Biochemist: The target is thioredoxin reductase from Bacillota, possibly just one domain of it: MFTDYDVIIIGSGCAGLAAGIYAARGGYETCILEKGAMGGEMMNRQLIENYPGFAEGVMGPDLASQMLEQADKAGAGVETGEVVSIQDKGNYKVVKTTDDSYTCKGIILASGSHPRLLNVPGEKELSAKGVFYCATCDGAQCAGKPVVVAGAGDSGLTEALLLEKLGCTVTVVEFMEQPKASQVLINRVDENPNIELICNTQIVGINGNEWVNGVEVEDRASGARRILDVQGIYIRIGLLPNTTYAESSLELTPNGYVVVDGNMKTSVDGIYAAGDIRANSPAQMSTAVGDGVVAYMNLNRYLSTLTD

The starting design is a 74-residue minibinder: SRKLRLVRFFYINFAYLFEKGMYGHIDYYYDKFIKAYNDYMNDPDAIDEDFKEESREQLDIVLKDYKEYLKIMQ

Co-folded model of the target and the binder:
């Protein structure tokens, strides 16, 4: 059967590039479609300290360039394209972008997730300069310093506890009157003298000159504003999986993540998902790489079963 | 072609880093873009004039932004 590609990979982050390297080395005509910066979320990172193989860490753009060049040398093409739909035709698949339509024999979804933003003044301008979205990734940059955590769900309180272990004094700012985290986490935060939880409070701005130096908050009951003198803010108000293009085609969890089995297989034969886009991902770069390889290995097995 | 994809790839990421003020990597992506651009424009199989004009436009932007970066780093 003639198709434009053997394998189309959606997203050029760690999972997509790992899958693409393997698919191209496996002899498949391989296309990686990326709507944004090539390398995905790696391009938004400063020092990465938890990717194995780099004893002193690696800068996100450096890791991205190394993986992108490896994929290119293997023969995987990375192309600009915003995927808007996917369709299963049995022995082949259709991937539509805003500009074009492509056919392939198998698809790997690797488009990740993105953090929900506060959308306040200073957030965009100070991104990676004291505004962060992951303490596991970036906590060392504010070690020992006063910081804000935005959001008091499970992820926000977990981040606050991690940052406190790194020596931070932490103010957790919660928009709602009560935190929504589990009681176990709430109790741990309440027992920690270095963590303060402030509810019914809105973040209205992030201040800084080349680096964060303050967070402006407003008490929602009184309207009173004040500035928290901090050197970092970790925003944990949720993640949004990049699955809109697949909603009508694949089984998703209620919060929009792709349902997969242990082989990274989706609800559709010949379609796999890897990394932060799939349900129950730990959302780490290392697991995304592993997922991408697993997805390819099982797609390769599937491709071997197709009739010519 | 593969050469054109590399031009686009290094352009996109150079522009992204410059826009974000992430200057620690600008020299690397500049050098890679220039190499990719020259490889593409000297390729006898690169015959599509619209794609060559696209790449020339990207070069103009990269050169302008790189000059600005060098002023900032003085």
């Amino acid at each position: 059967m003639f198709t434009d590609y053997d394998v189309i990979i959606i997203g050029s982050g760690c999972a997509g590039l790992a899958a693409g390297i393997y698919a191209a080395r496996g002899g498949y005509e391989t296309c990686i479609l990326e709507k944004g910066a090539m390398g995905g979320e790696m391009m938004n990172r400063q020092l990465i300290e938890n990717y194995p193989g780099f004893a002193e860490g690696v800068m996100g753009p450096d890791l991205a360039s190394q993986m992108l060049e490896q994929a290119d040398k293997a023969g995987a093409g990375v192309e600009t394209g915003e995927v808007v739909s996917i369709q299963d035709k049995g022995n082949y698949k259709v991937v539509k972008t805003t500009d074009d339509s492509y056919t392939c024999k198998g698809i790997i979804l690797a488009s990740g997730s993105h953090p929900r933003l506060l959308n306040v003044p200073g957030e965009k301008e100070l991104s990676a300069k004291g505004v962060f979205y992951c303490a596991t990734c970036d906590g060392a940059q504010c070690a020992g310093k006063p910081v804000v955590v935005a959001g008091a769900g499970d992820s926000g309180l977990t981040e606050a506890l991690l940052l406190e272990k790194l020596g931070c004094t932490v103010t957790v700012v919660e928009f709602m009157e009560q935190p929504k985290a589990s009681q176990v986490l709430i109790n741990r935060v309440d027992e920690n003298p270095n963590i303060e939880l402030i509810c019914n409070t809105q973040i209205v701005g992030i201040n800084g000159n080349e680096w964060v130096n303050g967070v402006e908050v407003e008490d929602r009951a009184s309207g009173a504003r004040r500035i928290l003198d901090v050197q970092g803010i970790y925003i944990r108000i949720g993640l949004l999986p990049n699955t809109t293009y697949a909603e009508s085609s694949l089984e998703l969890t209620p919060n929009g993540y792709v349902v997969v089995d242990g082989n990274m297989k989706t609800s559709v034969d010949g379609i796999y998902a890897a990394g932060d886009i799939r349900a129950n991902s730990p959302a780490q770069m290392s697991t995304a790489v592993g997922d991408g390889v697993v997805a390819y290995m099982n797609l390769n097995r599937y491709l071997s079963t197709l009739t010519d | 072609s593969r050469k054109l994809r590399l031009v686009r790839f290094f352009y996109i990421n150079f522009a992204y880093l410059f826009e974000k003020g992430m200057y620690g990597h600008i020299d690397y992506y500049y050098d890679k873009f220039i190499k990719a651009y020259n490889d593409y424009m000297n390729d006898p199989d690169a015959i599509d004039e619209d794609f060559k004009e696209e790449s020339r436009e990207q070069l103009d932007i990269v050169l302008k932004d790189y000059k600005e970066y060098l002023k900032i780093m003085q």

Where do they meet?

Structural biologist: Every structure and outcome here is a computational prediction, with no laboratory measurement behind it. The binder's first helix lies across a hydrophobic patch formed by target M38, M43 and L68. The following loop and second helix cover target P61 and S65. Around them sit the target's acidic D62, E69, D72 and E79.

Biochemist: The first round tries Y16Q. What does that tyrosine touch?

Structural biologist: From helix 1, it rests against target A37 and M43 and hydrogen-bonds to N44. The mutant badly underperforms the starting design in silico and has no reliable predicted pose. Glutamine probably cannot replace the ring's broad packing surface.

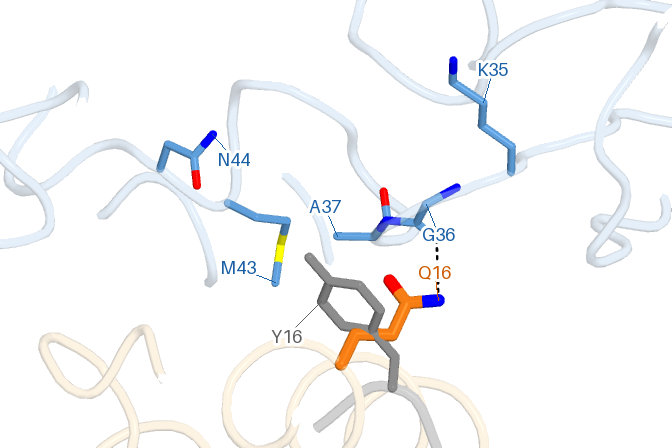
Y16Q, with the old side chain gray, the new one orange, and target residues including A37, M43 and N44 blue. In every panel, a dashed line is a polar contact in that particular model; the text follows the consensus of the predictions, so the two can differ.

Biochemist: What about R2E, near the start of helix 1?

Structural biologist: R2 forms a salt bridge with target D72. This variant underperforms, and its placement is uncertain. Reversing the charge likely turns attraction into repulsion.

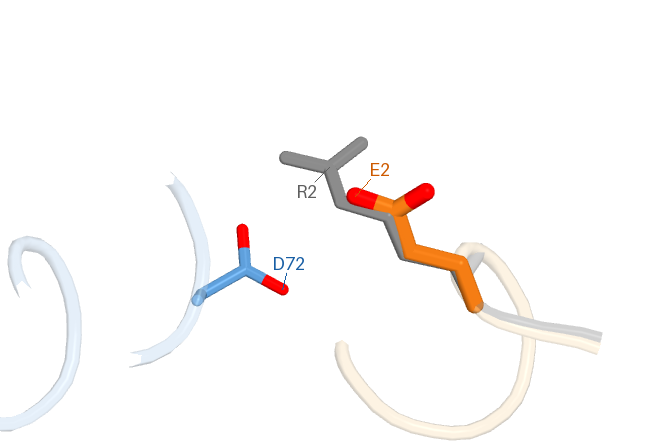
R2E beside target D72, with the variant laid onto the earlier pose.

Biochemist: And N13Y, in the middle of that helix?

Structural biologist: N13 hydrogen-bonds to the backbone of target M38 and nestles against M38 and M43. Tyrosine underperforms by a wide margin, leaving no trustworthy pose. I suspect the ring is too large to fit where the amide meets the backbone.

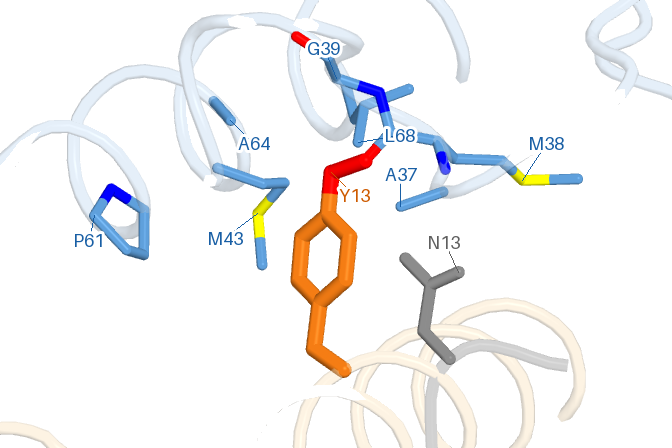
N13Y among target residues including M38, M43, P61 and L68.

Biochemist: How does Y16D fare?

Structural biologist: It removes the same ring from target A37, M43 and N44, and it too underperforms severely. No dependable pose emerges, but a short, charged side chain seems a poor partner for alanine and methionine.

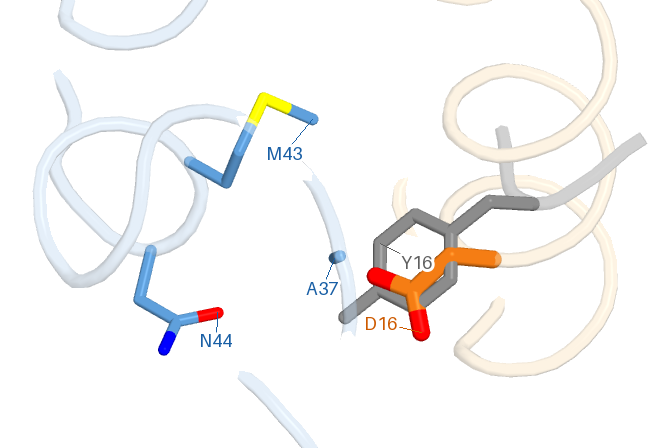
Y16D with target A37, M43 and N44.

Biochemist: What happens with I12N?

Structural biologist: I12, on helix 1, leans on target M38. Asparagine underperforms, and the binder cannot be placed with confidence. A polar amide may be less comfortable than a hydrophobic group beside that methionine.

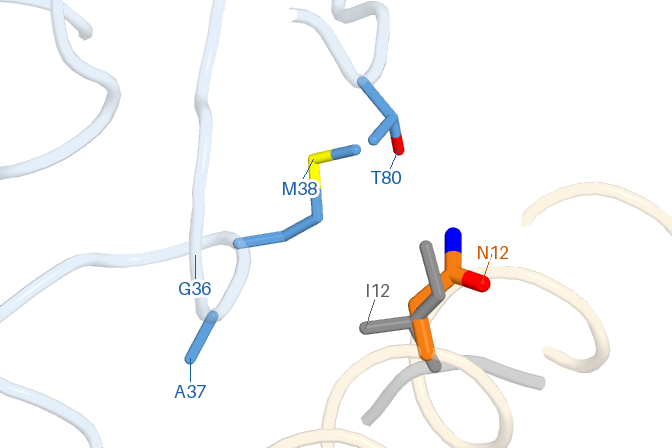
I12N near target G36, A37, M38 and T80.

Biochemist: And L17W, further along the helix?

Structural biologist: L17 sits against target M43. The mutation underperforms heavily, so the starting design is still the current lead. With no credible pose to inspect, I can only infer that tryptophan is too bulky for the space.

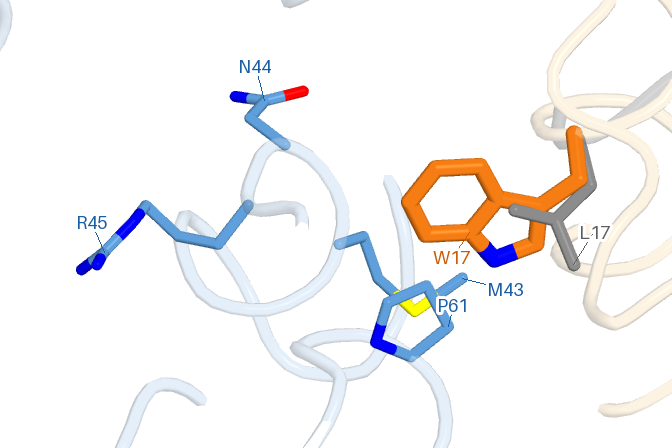
L17W laid onto the earlier pose, with target M43, N44, R45 and P61.

Biochemist: What does H25S do in the loop?

Structural biologist: H25 contacts target M59 and P61 and hydrogen-bonds to D62. Serine greatly outperforms it in silico, and this variant becomes the current lead. S25 keeps the P61 contact and the D62 hydrogen bond while giving up M59. Perhaps making that bond with a smaller side chain lets the loop settle more easily against the target.

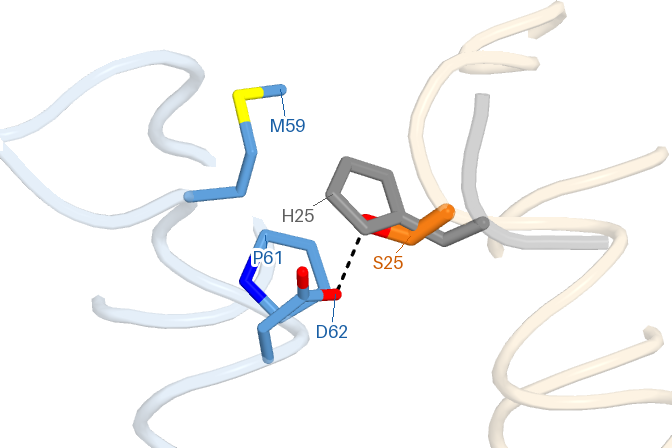
H25S with target M59, P61 and D62.

Biochemist: With S25 carried forward, what about K20E?

Structural biologist: K20, on helix 1, has no consistent contact with the target, yet the mutant strongly underperforms the current lead. The binder shifts, and E20 just grazes target K124. Binder R2 gains a salt bridge to target E69, while binder N13 and Y28 pick up target A37 and P61, respectively. Lost are the packing of binder R2 on target D72, that of binder F10 on target E69, and binder Y16's hydrogen bond to target N44. Extra negative charge may be unwelcome near an acidic site, though K20's own contacts offer no explanation.

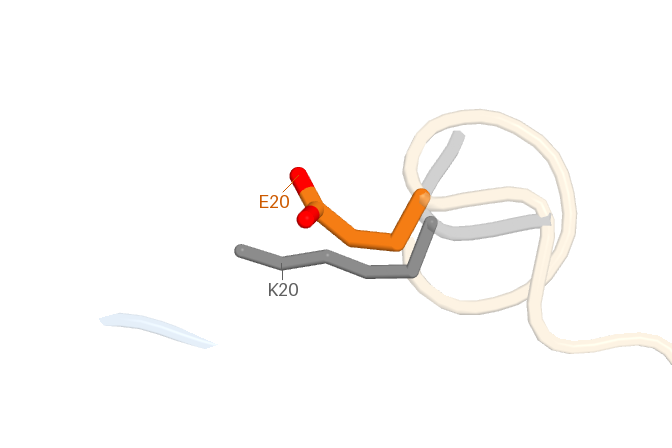
K20E, with the old binder laid onto the new pose and no target residue close enough to draw.

Biochemist: How does N13S compare?

Structural biologist: This replaces the amide that bonds to target M38's backbone and touches M38 and M43. It underperforms dramatically, without a convincing pose. Since serine is small, bulk alone cannot explain this position's sensitivity. Its hydroxyl probably falls short of the backbone.

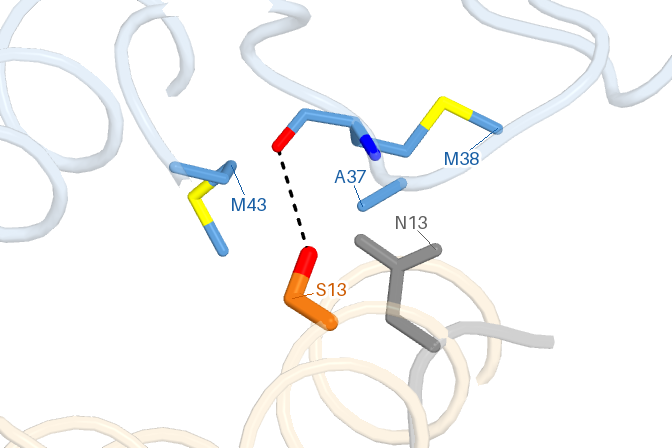
N13S with target A37, M38 and M43.

Biochemist: What about R5I, on helix 1?

Structural biologist: R5 lies against target G77 and forms a salt bridge with E79. Isoleucine underperforms by a long way. It touches target L68 instead, and binder R2 stops packing against target D72. The new hydrophobic contact apparently cannot make up for arginine's reach and charge.

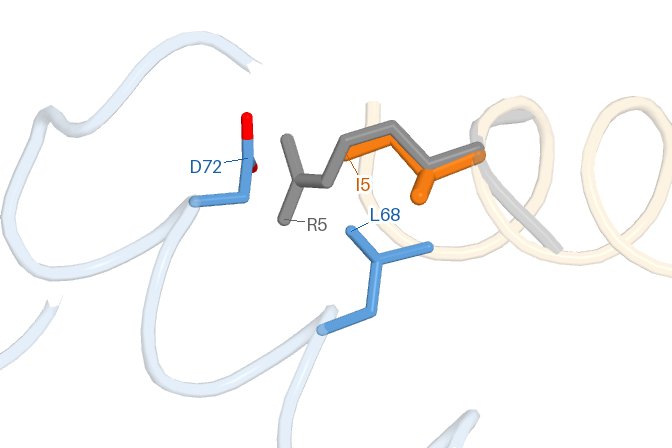
R5I with target L68 and D72, the old binder laid onto the new pose.

Biochemist: And N13H?

Structural biologist: Again the original residue supplies the backbone bond to target M38 and packing against M38 and M43. Histidine underperforms sharply, and the pose is unresolved. It can form hydrogen bonds, but presumably not with the same geometry. Together with tyrosine and serine, it suggests that both the length and the shape of asparagine matter.

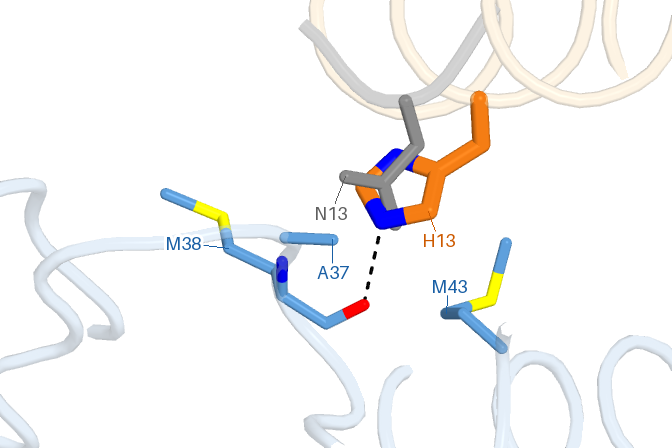
N13H beside target A37, M38 and M43.

Biochemist: What comes of M22L, in the loop?

Structural biologist: In the current lead, M22 rests on target M43 and N44. Leucine performs about the same in silico, so methionine stays. L22 only brushes those two residues, which suggests that close packing here contributes little.

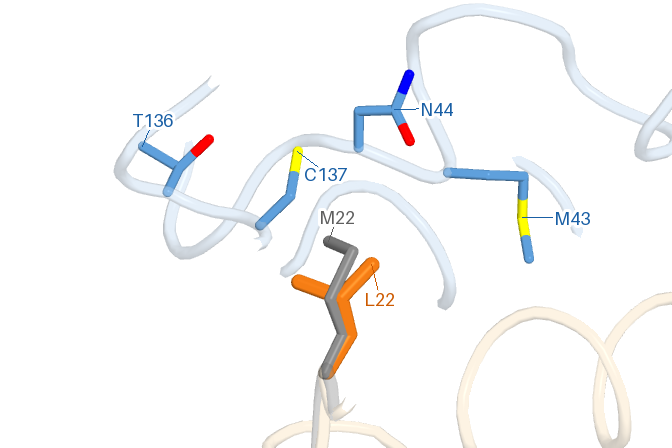
M22L with target M43, N44, T136 and C137, the old binder laid onto the new pose.

Biochemist: How about I12M?

Structural biologist: In the current lead, I12 makes only glancing contact with target M38 and T80. The result is essentially a tie, and isoleucine is retained. M12 skims target T80, and binder N13 loses its packing against target M38. Considering asparagine as well, this position may care more about hydrophobicity than exact shape, although the two mutations are made in different leads.

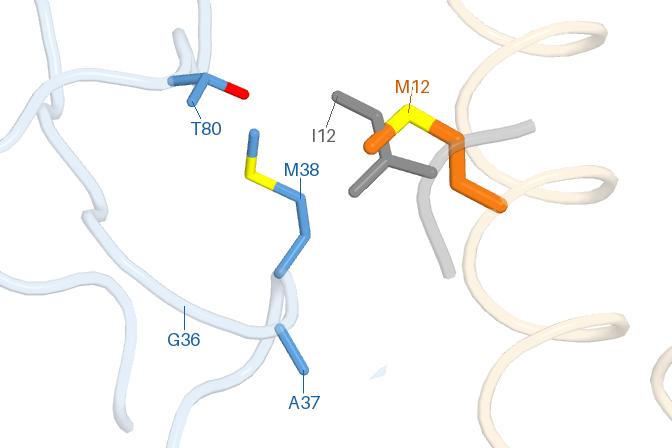
I12M near target G36, A37, M38 and T80.

Biochemist: What does Y28M do on helix 2?

Structural biologist: Y28 hydrogen-bonds to target S65 and E69 in the starting design, but in the current lead it simply lies against target D62 and S65. Methionine outperforms it and is carried forward with S25. M28 touches the same two residues, so the contacts do not explain the gain. A flexible chain might fit the target helix more comfortably than a rigid ring.

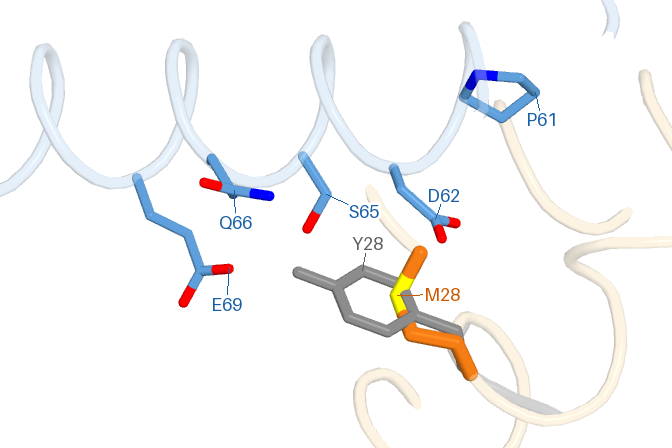
Y28M with target P61, D62, S65, Q66 and E69.

Biochemist: And Y16F, on that background?

Structural biologist: Y16 still packs against target A37 and M43 and hydrogen-bonds to N44. Phenylalanine comes out roughly level, so tyrosine remains. F16 preserves both packing contacts without the hydrogen bond. Set beside glutamine and aspartate, this points to the aromatic ring as the important part, with the hydroxyl dispensable.

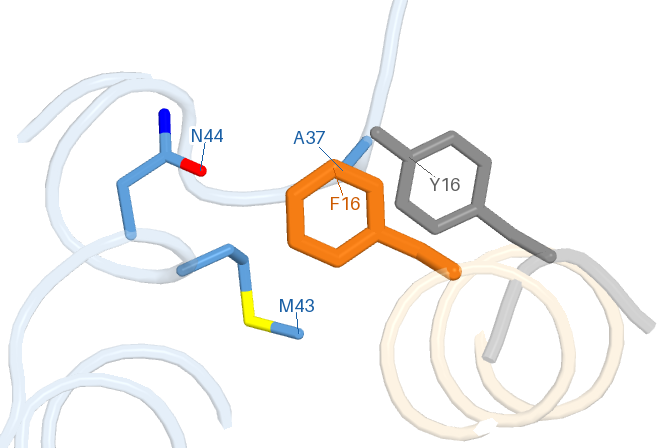
Y16F with target A37, M43 and N44.

Biochemist: What happens in the round with F9Y?

Structural biologist: F9, on helix 1, sits against target M38 and L68. Tyrosine outperforms the current lead in silico and is kept. Y9 holds both contacts, adds packing against target V78 and hydrogen-bonds to its backbone. Binder I12 also regains firm contact with target M38. The hydroxyl probably anchors the ring to a polar group at the rim of the hydrophobic patch.

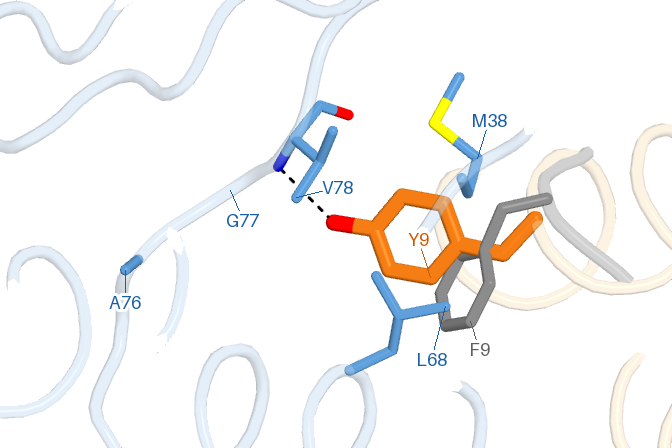
F9Y with target M38, L68, A76, G77 and V78.

Biochemist: Which design ranks highest overall?

Structural biologist: The one carrying F9Y, H25S and Y28M, which far outperforms the start in silico and has a confidently predicted interface: SRKLRLVRYFYINFAYLFEKGMYGSIDMYYDKFIKAYNDYMNDPDAIDEDFKEESREQLDIVLKDYKEYLKIMQ

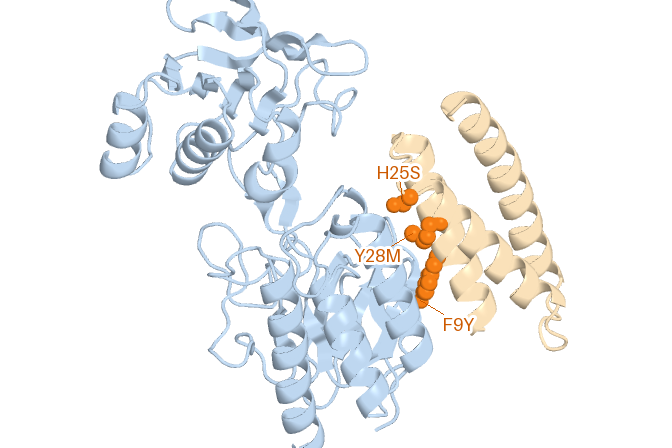
The whole final complex, with the target pale blue, the binder pale orange, and side chains that differ from the start as orange spheres.

Biochemist: So what does this target want from a binder?

Structural biologist: The predictions favor a helix that covers target M38, M43 and L68 and is pinned by hydrogen bonds to the target's backbone. On the binder, that means tyrosine at 9 to reach target V78, asparagine at 13 to meet target M38, an aromatic ring at 16 and a moderately sized hydrophobic residue such as leucine at 17. Binder positions 12 and 22 are more forgiving, each accepting the other hydrophobic side chain tried.

Around that core, they favor small, polar serine at binder position 25, bonding to target D62, and methionine at 28, lying against target D62 and S65. Positive charges should face the acidic rim. In the final model, binder R2 and R5 both pair with target D72, and binder K32 pairs with target E69, though K32 itself is never varied.

For predicted binding, avoid acidic residues at binder positions 2, 16 and 20, trading R5 for a short hydrophobic group, a polar amide at 12 or 16, tryptophan's bulk at 17, and replacing N13 with something either larger or smaller.